Nanobody edits against an Enterobacterales tail fiber assembly protein

The starting design was a nanobody (VHH) set against a largely helical face of a tail fiber assembly protein from Enterobacterales. Nothing was measured: all structures and outcomes here were computed.

Target sequence: MEKYYYSGSQKGFFTSADTAPDDVVEISVEYWEALLDGQSNGQYISSNADGFPVLTDPPPPTTEELIAKAERQKSALMAQANNSIAPLQDAVDLGMATDEESTALSEWKKYRVLLMRVDTTKPVWPIPPALLGG

Starting nanobody: EVQLVESGGRLVRTGGSLRLSCAASGDTSSIFVTGWFRQAPGKEREVVAEIYSKVNFTWHADFVKGRFTISRDNAKNTVYLQMNSLKPEDTAVYYCAADRGGRSHSEYDHWGQGTQVTVSS

Co-folded model of the target and the binder:
Amino acid sequence: MEKYYYSGSQKGFFTSADTAPDDVVEISVEYWEALLDGQSNGQYISSNADGFPVLTDPPPPTTEELIAKAERQKSALMAQANNSIAPLQDAVDLGMATDEESTALSEWKKYRVLLMRVDTTKPVWPIPPALLGG
Amino acid sequence: EVQLVESGGRLVRTGGSLRLSCAASGDTSSIFVTGWFRQAPGKEREVVAEIYSKVNFTWHADFVKGRFTISRDNAKNTVYLQMNSLKPEDTAVYYCAADRGGRSHSEYDHWGQGTQVTVSS
Repeated sequence: MEKYYYSGSQKGFFTSADTAPDDVVEISVEYWEALLDGQSNGQYISSNADGFPVLTDPPPPTTEELIAKAERQKSALMAQANNSIAPLQDAVDLGMATDEESTALSEWKKYRVLLMRVDTTKPVWPIPPALLGG
Repeated sequence: EVQLVESGGRLVRTGGSLRLSCAASGDTSSIFVTGWFRQAPGKEREVVAEIYSKVNFTWHADFVKGRFTISRDNAKNTVYLQMNSLKPEDTAVYYCAADRGGRSHSEYDHWGQGTQVTVSS
């Protein structure tokens, strides 16, 4: 018979009620194992209203965190677009571009214009030409 | 699907260095950005650094700039976090995560199981 005890006040598990804080609740070993699996997969163990441990997804990002991530993503995608455009533009400038390279240049330039216009507070990302093949 | 496995976390002294690894397997070509996160006891999980798979672009949080460096070895499908000048405040479980992108997708949707880093005084 294996039982575990969870204390919300200490956010910890105990194997004996005698040595545990006064707020412990009993859980089965199977439930304890499920909690550890969830924690190893990035979930939080938190206490519900009755003091029982439950798995909780990480809190959703704040609005500020989402905007900051979108700004980093916009910067990364602009760098990708610039890097893709530069050699295609060189090929066109030197009169060496194939028809495929000229078309790709146009598509990347259109993509970069759309990308510049992305509103990072409500991002809708354009599809880059390189990802259309995949 | 994508699987991520972190390794390299251990106990180190203040001022020490450590390199974490995030090995990716499965549909790794679908990964758009890989991030390192950490969660210290009693604190919320926070982003530490990001590296974009198809561009040469990295980002580091201000609290680790100059000390931590994210990098990638494409041949091994592995993203690293080099951590230098470690402080007790850096003690946390470190997680890697992947975002596969999308038109409106902006959240990390694949997570590793984490690796514990402990920095003693």

Numbering ran sequentially along each chain, not by an antibody scheme. In the binder's CDR2, E50 formed a salt bridge with target R72, and W59 lay against the same arginine. Binder Y52 rested on target Q73 and A76 and hydrogen-bonded to the Q73 backbone, while F57 covered target S75 and A76 and V55 met target Q80. From CDR1, F32 touched target Q73 and L77. In CDR3, D99, S106 and Y108 gathered around target K69, and R103 reached target W125 and I127. Framework Q113 sat on target S40. This design was the first reference.

Trial 1 was the Y52->Q/R103->W variant. Predicted verdict: a greatly impaired binder. The edits removed the ring lying on target Q73 and A76 and put a bulky indole where the binder's backbone had paired with that of target W125. The variant could not be placed reliably, and the two effects could not be separated.

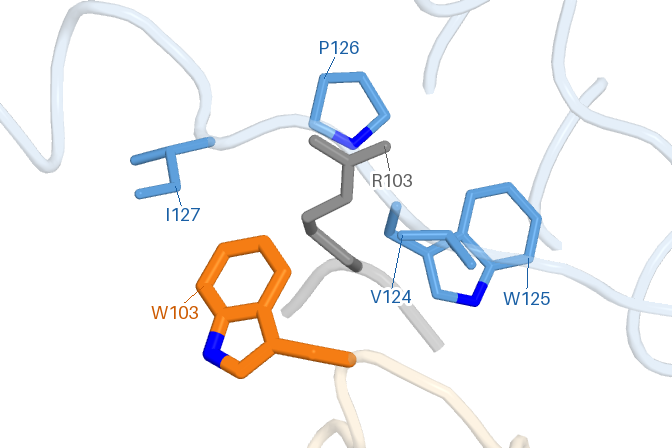
R103->W near target V124, W125 and I127, with the old side chain gray, the new one orange and target residues blue. In every panel, a dashed line is a polar contact in that particular model; the text goes by what most predictions agree on, which may be fewer bonds.

In trial 2, Y52->W/S106->Y seemed to hurt predicted binding badly. Both original residues had made hydrogen bonds, to target Q73 and K69 respectively, and both replacements were larger. Crowding against the helix was a plausible cause, but no dependable binding geometry emerged to confirm it.

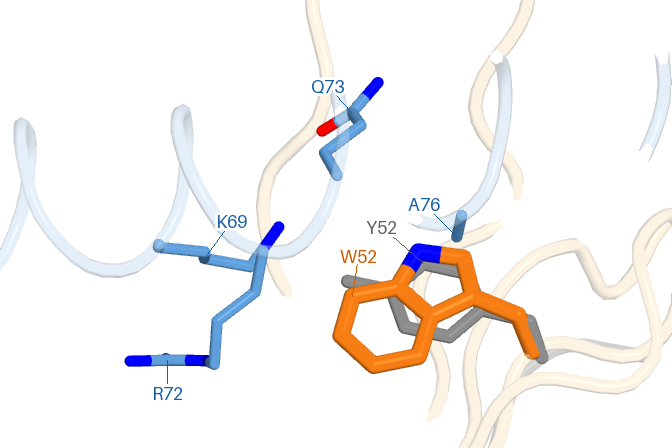
Y52->W, laid onto the reference pose, beside target K69, R72, Q73 and A76.

The edit in trial 3 was W59->E. The modelled hold on the target became far looser, with no convincing placement. A glutamate might in principle have paired with target R72, but binder E50 already supplied that charge. The tryptophan's broad face against the arginine probably offered something a second carboxylate could not.

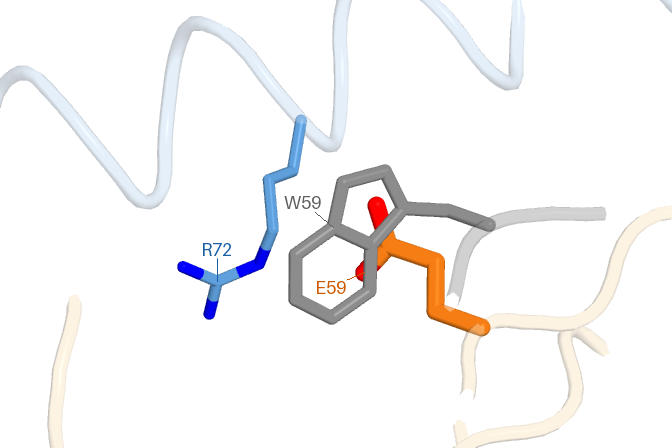
W59->E beside target R72.

In trial 4, the computed effect of G101->N on binding was about neutral. Neither residue at this CDR3 position kept a consistent contact with the target. The binder shifted and its G102 gained a backbone hydrogen bond to target Q73, without clear benefit, so the edit was not kept.

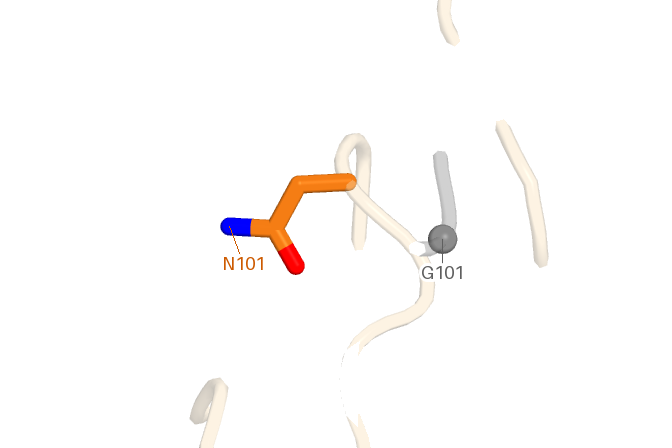
G101->N, with no target residue near enough to be drawn.

Trial 5, Y52->K/F57->Y, was flagged as sharply down in predicted affinity. Lysine put a flexible, charged chain where a ring had covered target Q73 and A76, near the already positive target K69 and R72. Tyrosine added a hydroxyl to the ring over target S75 and A76. Either could have disturbed the fit, and no trustworthy pose remained.

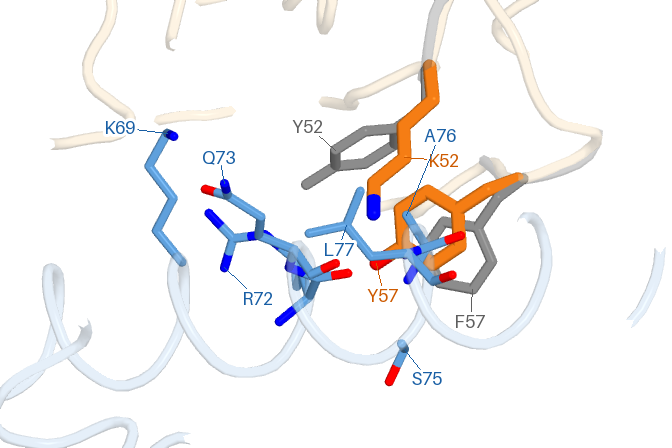
Y52->K/F57->Y, laid onto the reference pose, near target K69, R72, Q73, S75 and A76.

Trial 6 was the F32->W/H105->I variant, and the computed verdict was an impaired binder. Tryptophan enlarged the CDR1 side chain facing target Q73 and L77, while isoleucine replaced a CDR3 histidine that only grazed target Q73 and W125. Excess bulk at position 32 was one possible reading, though the variant's placement was uncertain.

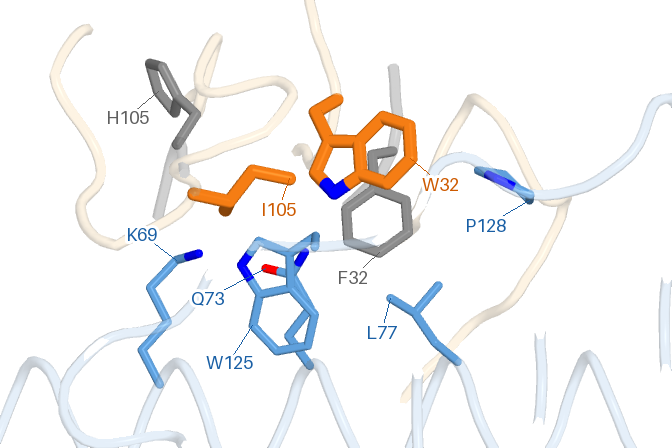
F32->W/H105->I among target K69, Q73, L77 and W125.

In trial 7, H105->Y seemed to do little to predicted binding. The tyrosine merely brushed target P123. The pose moved, adding a salt bridge from binder E50 to target K69, a hydrogen bond from binder S106 to target Q73, and contact between binder W111 and target G42. These brought no evident advantage, and the starting design remained the reference.

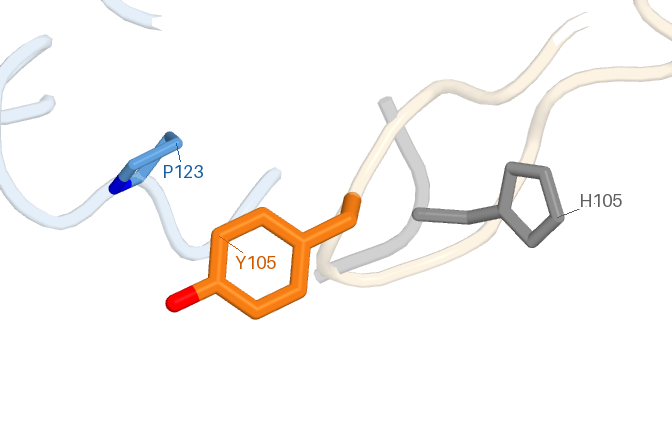
H105->Y beside target P123.

The edit in trial 8 was F32->L, and the predicted hold on the target became tighter. Leucine kept the contact with target Q73 and gave up target L77. Elsewhere, binder V55 reached target A79, binder S106 hydrogen-bonded to target W125, and binder W111 met target G42. A smaller side chain that was still hydrophobic may have let the surrounding surface settle more closely. This variant became the reference.

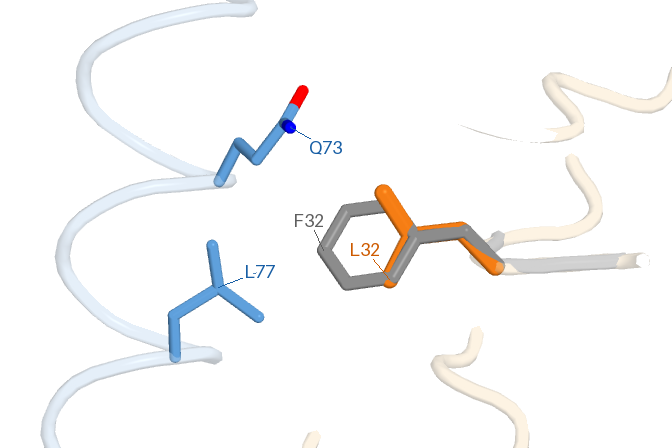
F32->L near target Q73 and L77, with the old binder laid onto the new pose.

In trial 9, the modelled effect of K54->L/S104->I on binding was detrimental. The old residues had only skimmed target Q80 and P123, whereas the leucine settled on target Q80 and the isoleucine on target V124. The added contacts did not explain the decline, and neither edit was kept.

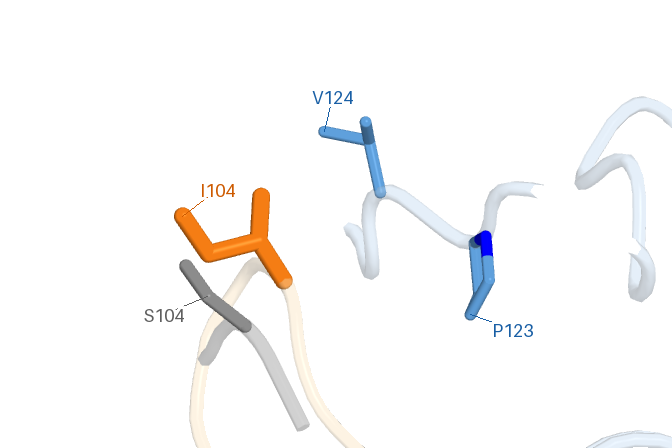
S104->I beside target P123 and V124.

Trial 10, F57->V/S106->M, registered a steep fall in computed affinity. Valine touched target A76 and Q80 but not S75, and methionine lost the serine's hydrogen bonds to target K69 and W125 without finding a stable partner. In the shifted pose, binder V47 met target R72, but binder L32 left target Q73 and binder V55 left target A76 and A79. The disruption thus extended beyond the edited sites.

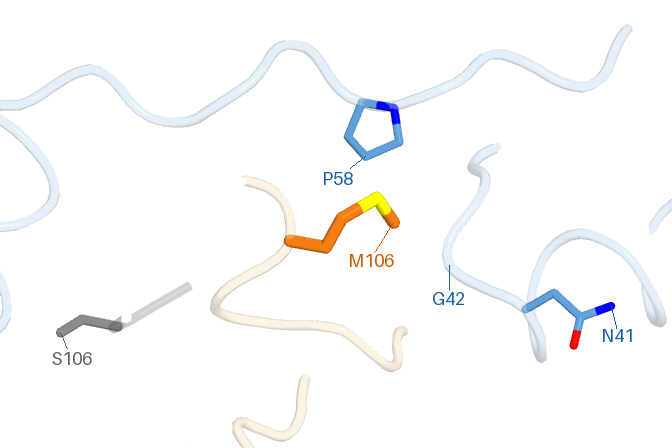
S106->M near target N41, G42 and P58, with the old binder laid onto the new pose.

Trial 11 was the H105->P/D109->K variant. Predicted verdict: a severely impaired binder, with no reliable placement. Binder H105 had been at the fringe of target P123 and W125, and binder D109 at that of target S40, so lost contacts explained little. Proline may have restricted the CDR3 backbone, or the charge reversal may have been unfavorable.

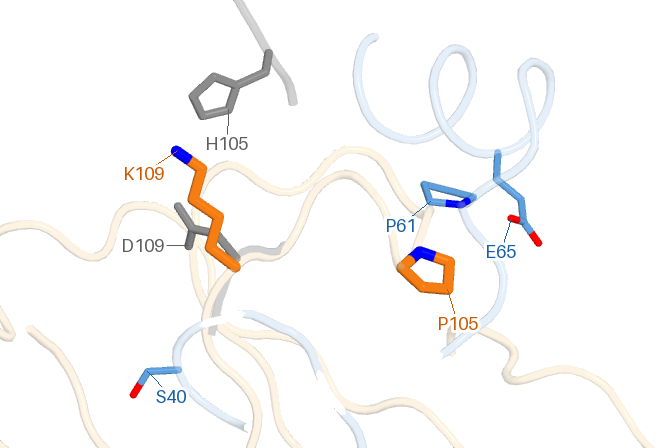
H105->P/D109->K, laid onto the reference pose, near target S40, P61 and E65.

In trial 12, L32->H/F57->Q appeared to hurt modelled binding greatly. Histidine lost the contact with target Q73, and glutamine retained target A76 but not S75. Binder V55 exchanged target A76 and A79 for L77, and binder S106 lost its bond to target W125. Together, the more polar side chains seemed to cover the helix less well.

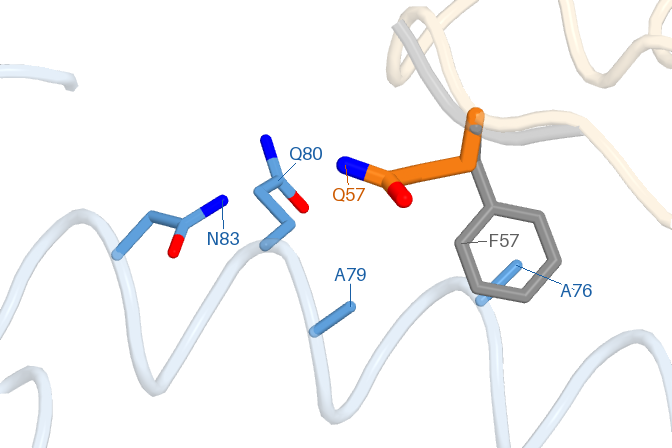
F57->Q near target A76, A79, Q80 and N83, with the old binder laid onto the new pose.

The edits in trial 13 were R103->Q/E107->M, and the expected hold on the target tightened. Glutamine kept a hydrogen bond to the target W125 backbone, though the backbone-to-backbone bond went, and leaned on target V124 instead of I127. Methionine lay against target P61 and K69, whereas glutamate had touched target L66; its flexible nonpolar chain plausibly suited the proline ring and the lysine's hydrocarbon stem. Framework E44 gained a hydrogen bond to target Y44, while binder S106 lost its bonds to target K69 and W125. Neither edit could be credited alone, and both joined L32 in the new reference.

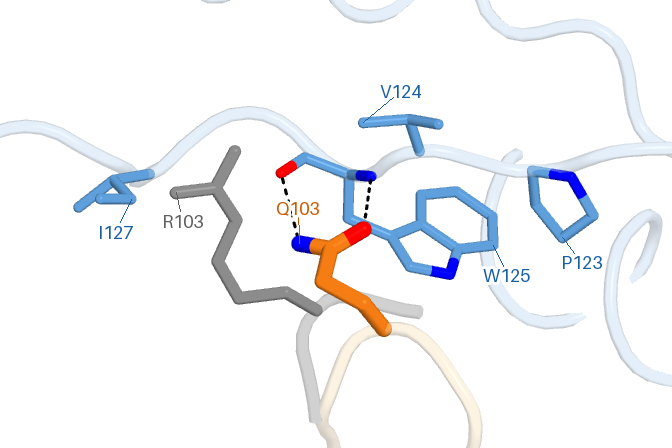
R103->Q beside target P123, V124, W125 and I127.

In trial 14, the predicted effect of Y52->N on binding was strongly detrimental, leaving no credible pose. Asparagine can form hydrogen bonds, but probably lacked the reach and flat surface that let tyrosine both bond to the target Q73 backbone and cover target A76. This single edit isolated the sensitivity of position 52.

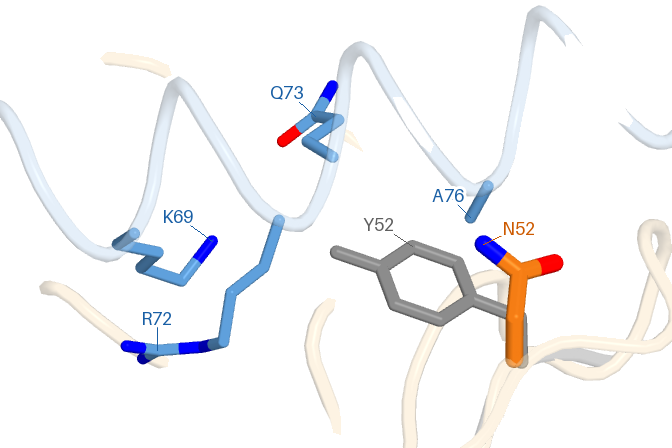
Y52->N, laid onto the reference pose, beside target K69, R72, Q73 and A76.

In trial 15, computed affinity after W59->L/S106->I was much reduced, and the binder's placement became uncertain. Binder S106 had by then only glancing contact with target P61 and L66, while binder W59 still lay on target R72. Loss of the indole was a likely cause, consistent with trial 3, although the bulkier isoleucine could have contributed.

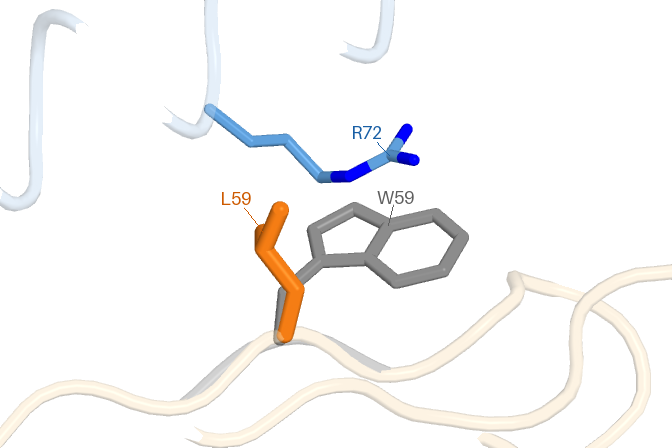
W59->L, laid onto the reference pose, beside target R72.

The best design was that of trial 13, carrying F32->L/R103->Q/E107->M. It was predicted to bind far better than the start, with moderate confidence in the modelled interface.

Final nanobody: EVQLVESGGRLVRTGGSLRLSCAASGDTSSILVTGWFRQAPGKEREVVAEIYSKVNFTWHADFVKGRFTISRDNAKNTVYLQMNSLKPEDTAVYYCAADRGGQSHSMYDHWGQGTQVTVSS

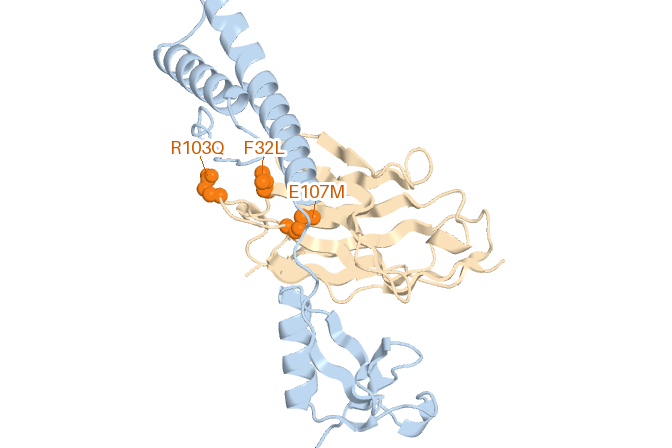
The whole final complex, with the target pale blue, the binder pale orange and the side chains changed by F32->L/R103->Q/E107->M as orange spheres.

Overall, the predictions favored an aromatic CDR2 surface on the target helix from R72 to Q80. The evidence was clearest for binder Y52, on target Q73 and A76, and binder W59, on target R72; support for F57 came only from paired edits. At binder position 32, leucine was preferred to phenylalanine. In CDR3, the favored combination was a neutral hydrogen-bonding residue at 103, by target V124 and W125, and a flexible nonpolar one at 107, by target P61 and K69. The salt bridges from binder E50 and D99 to target R72 and K69, binder V55 on the helix, and framework contacts around target Q39 to Y44 completed the interface but were never edited.

The predictions argued against replacing binder Y52 or W59 and, less certainly, against polar residues at 32 and 57, larger residues at 106, or proline at 105 combined with lysine at 109. They also gave no reward for adding hydrophobic contacts at the margins through positions 54 and 104.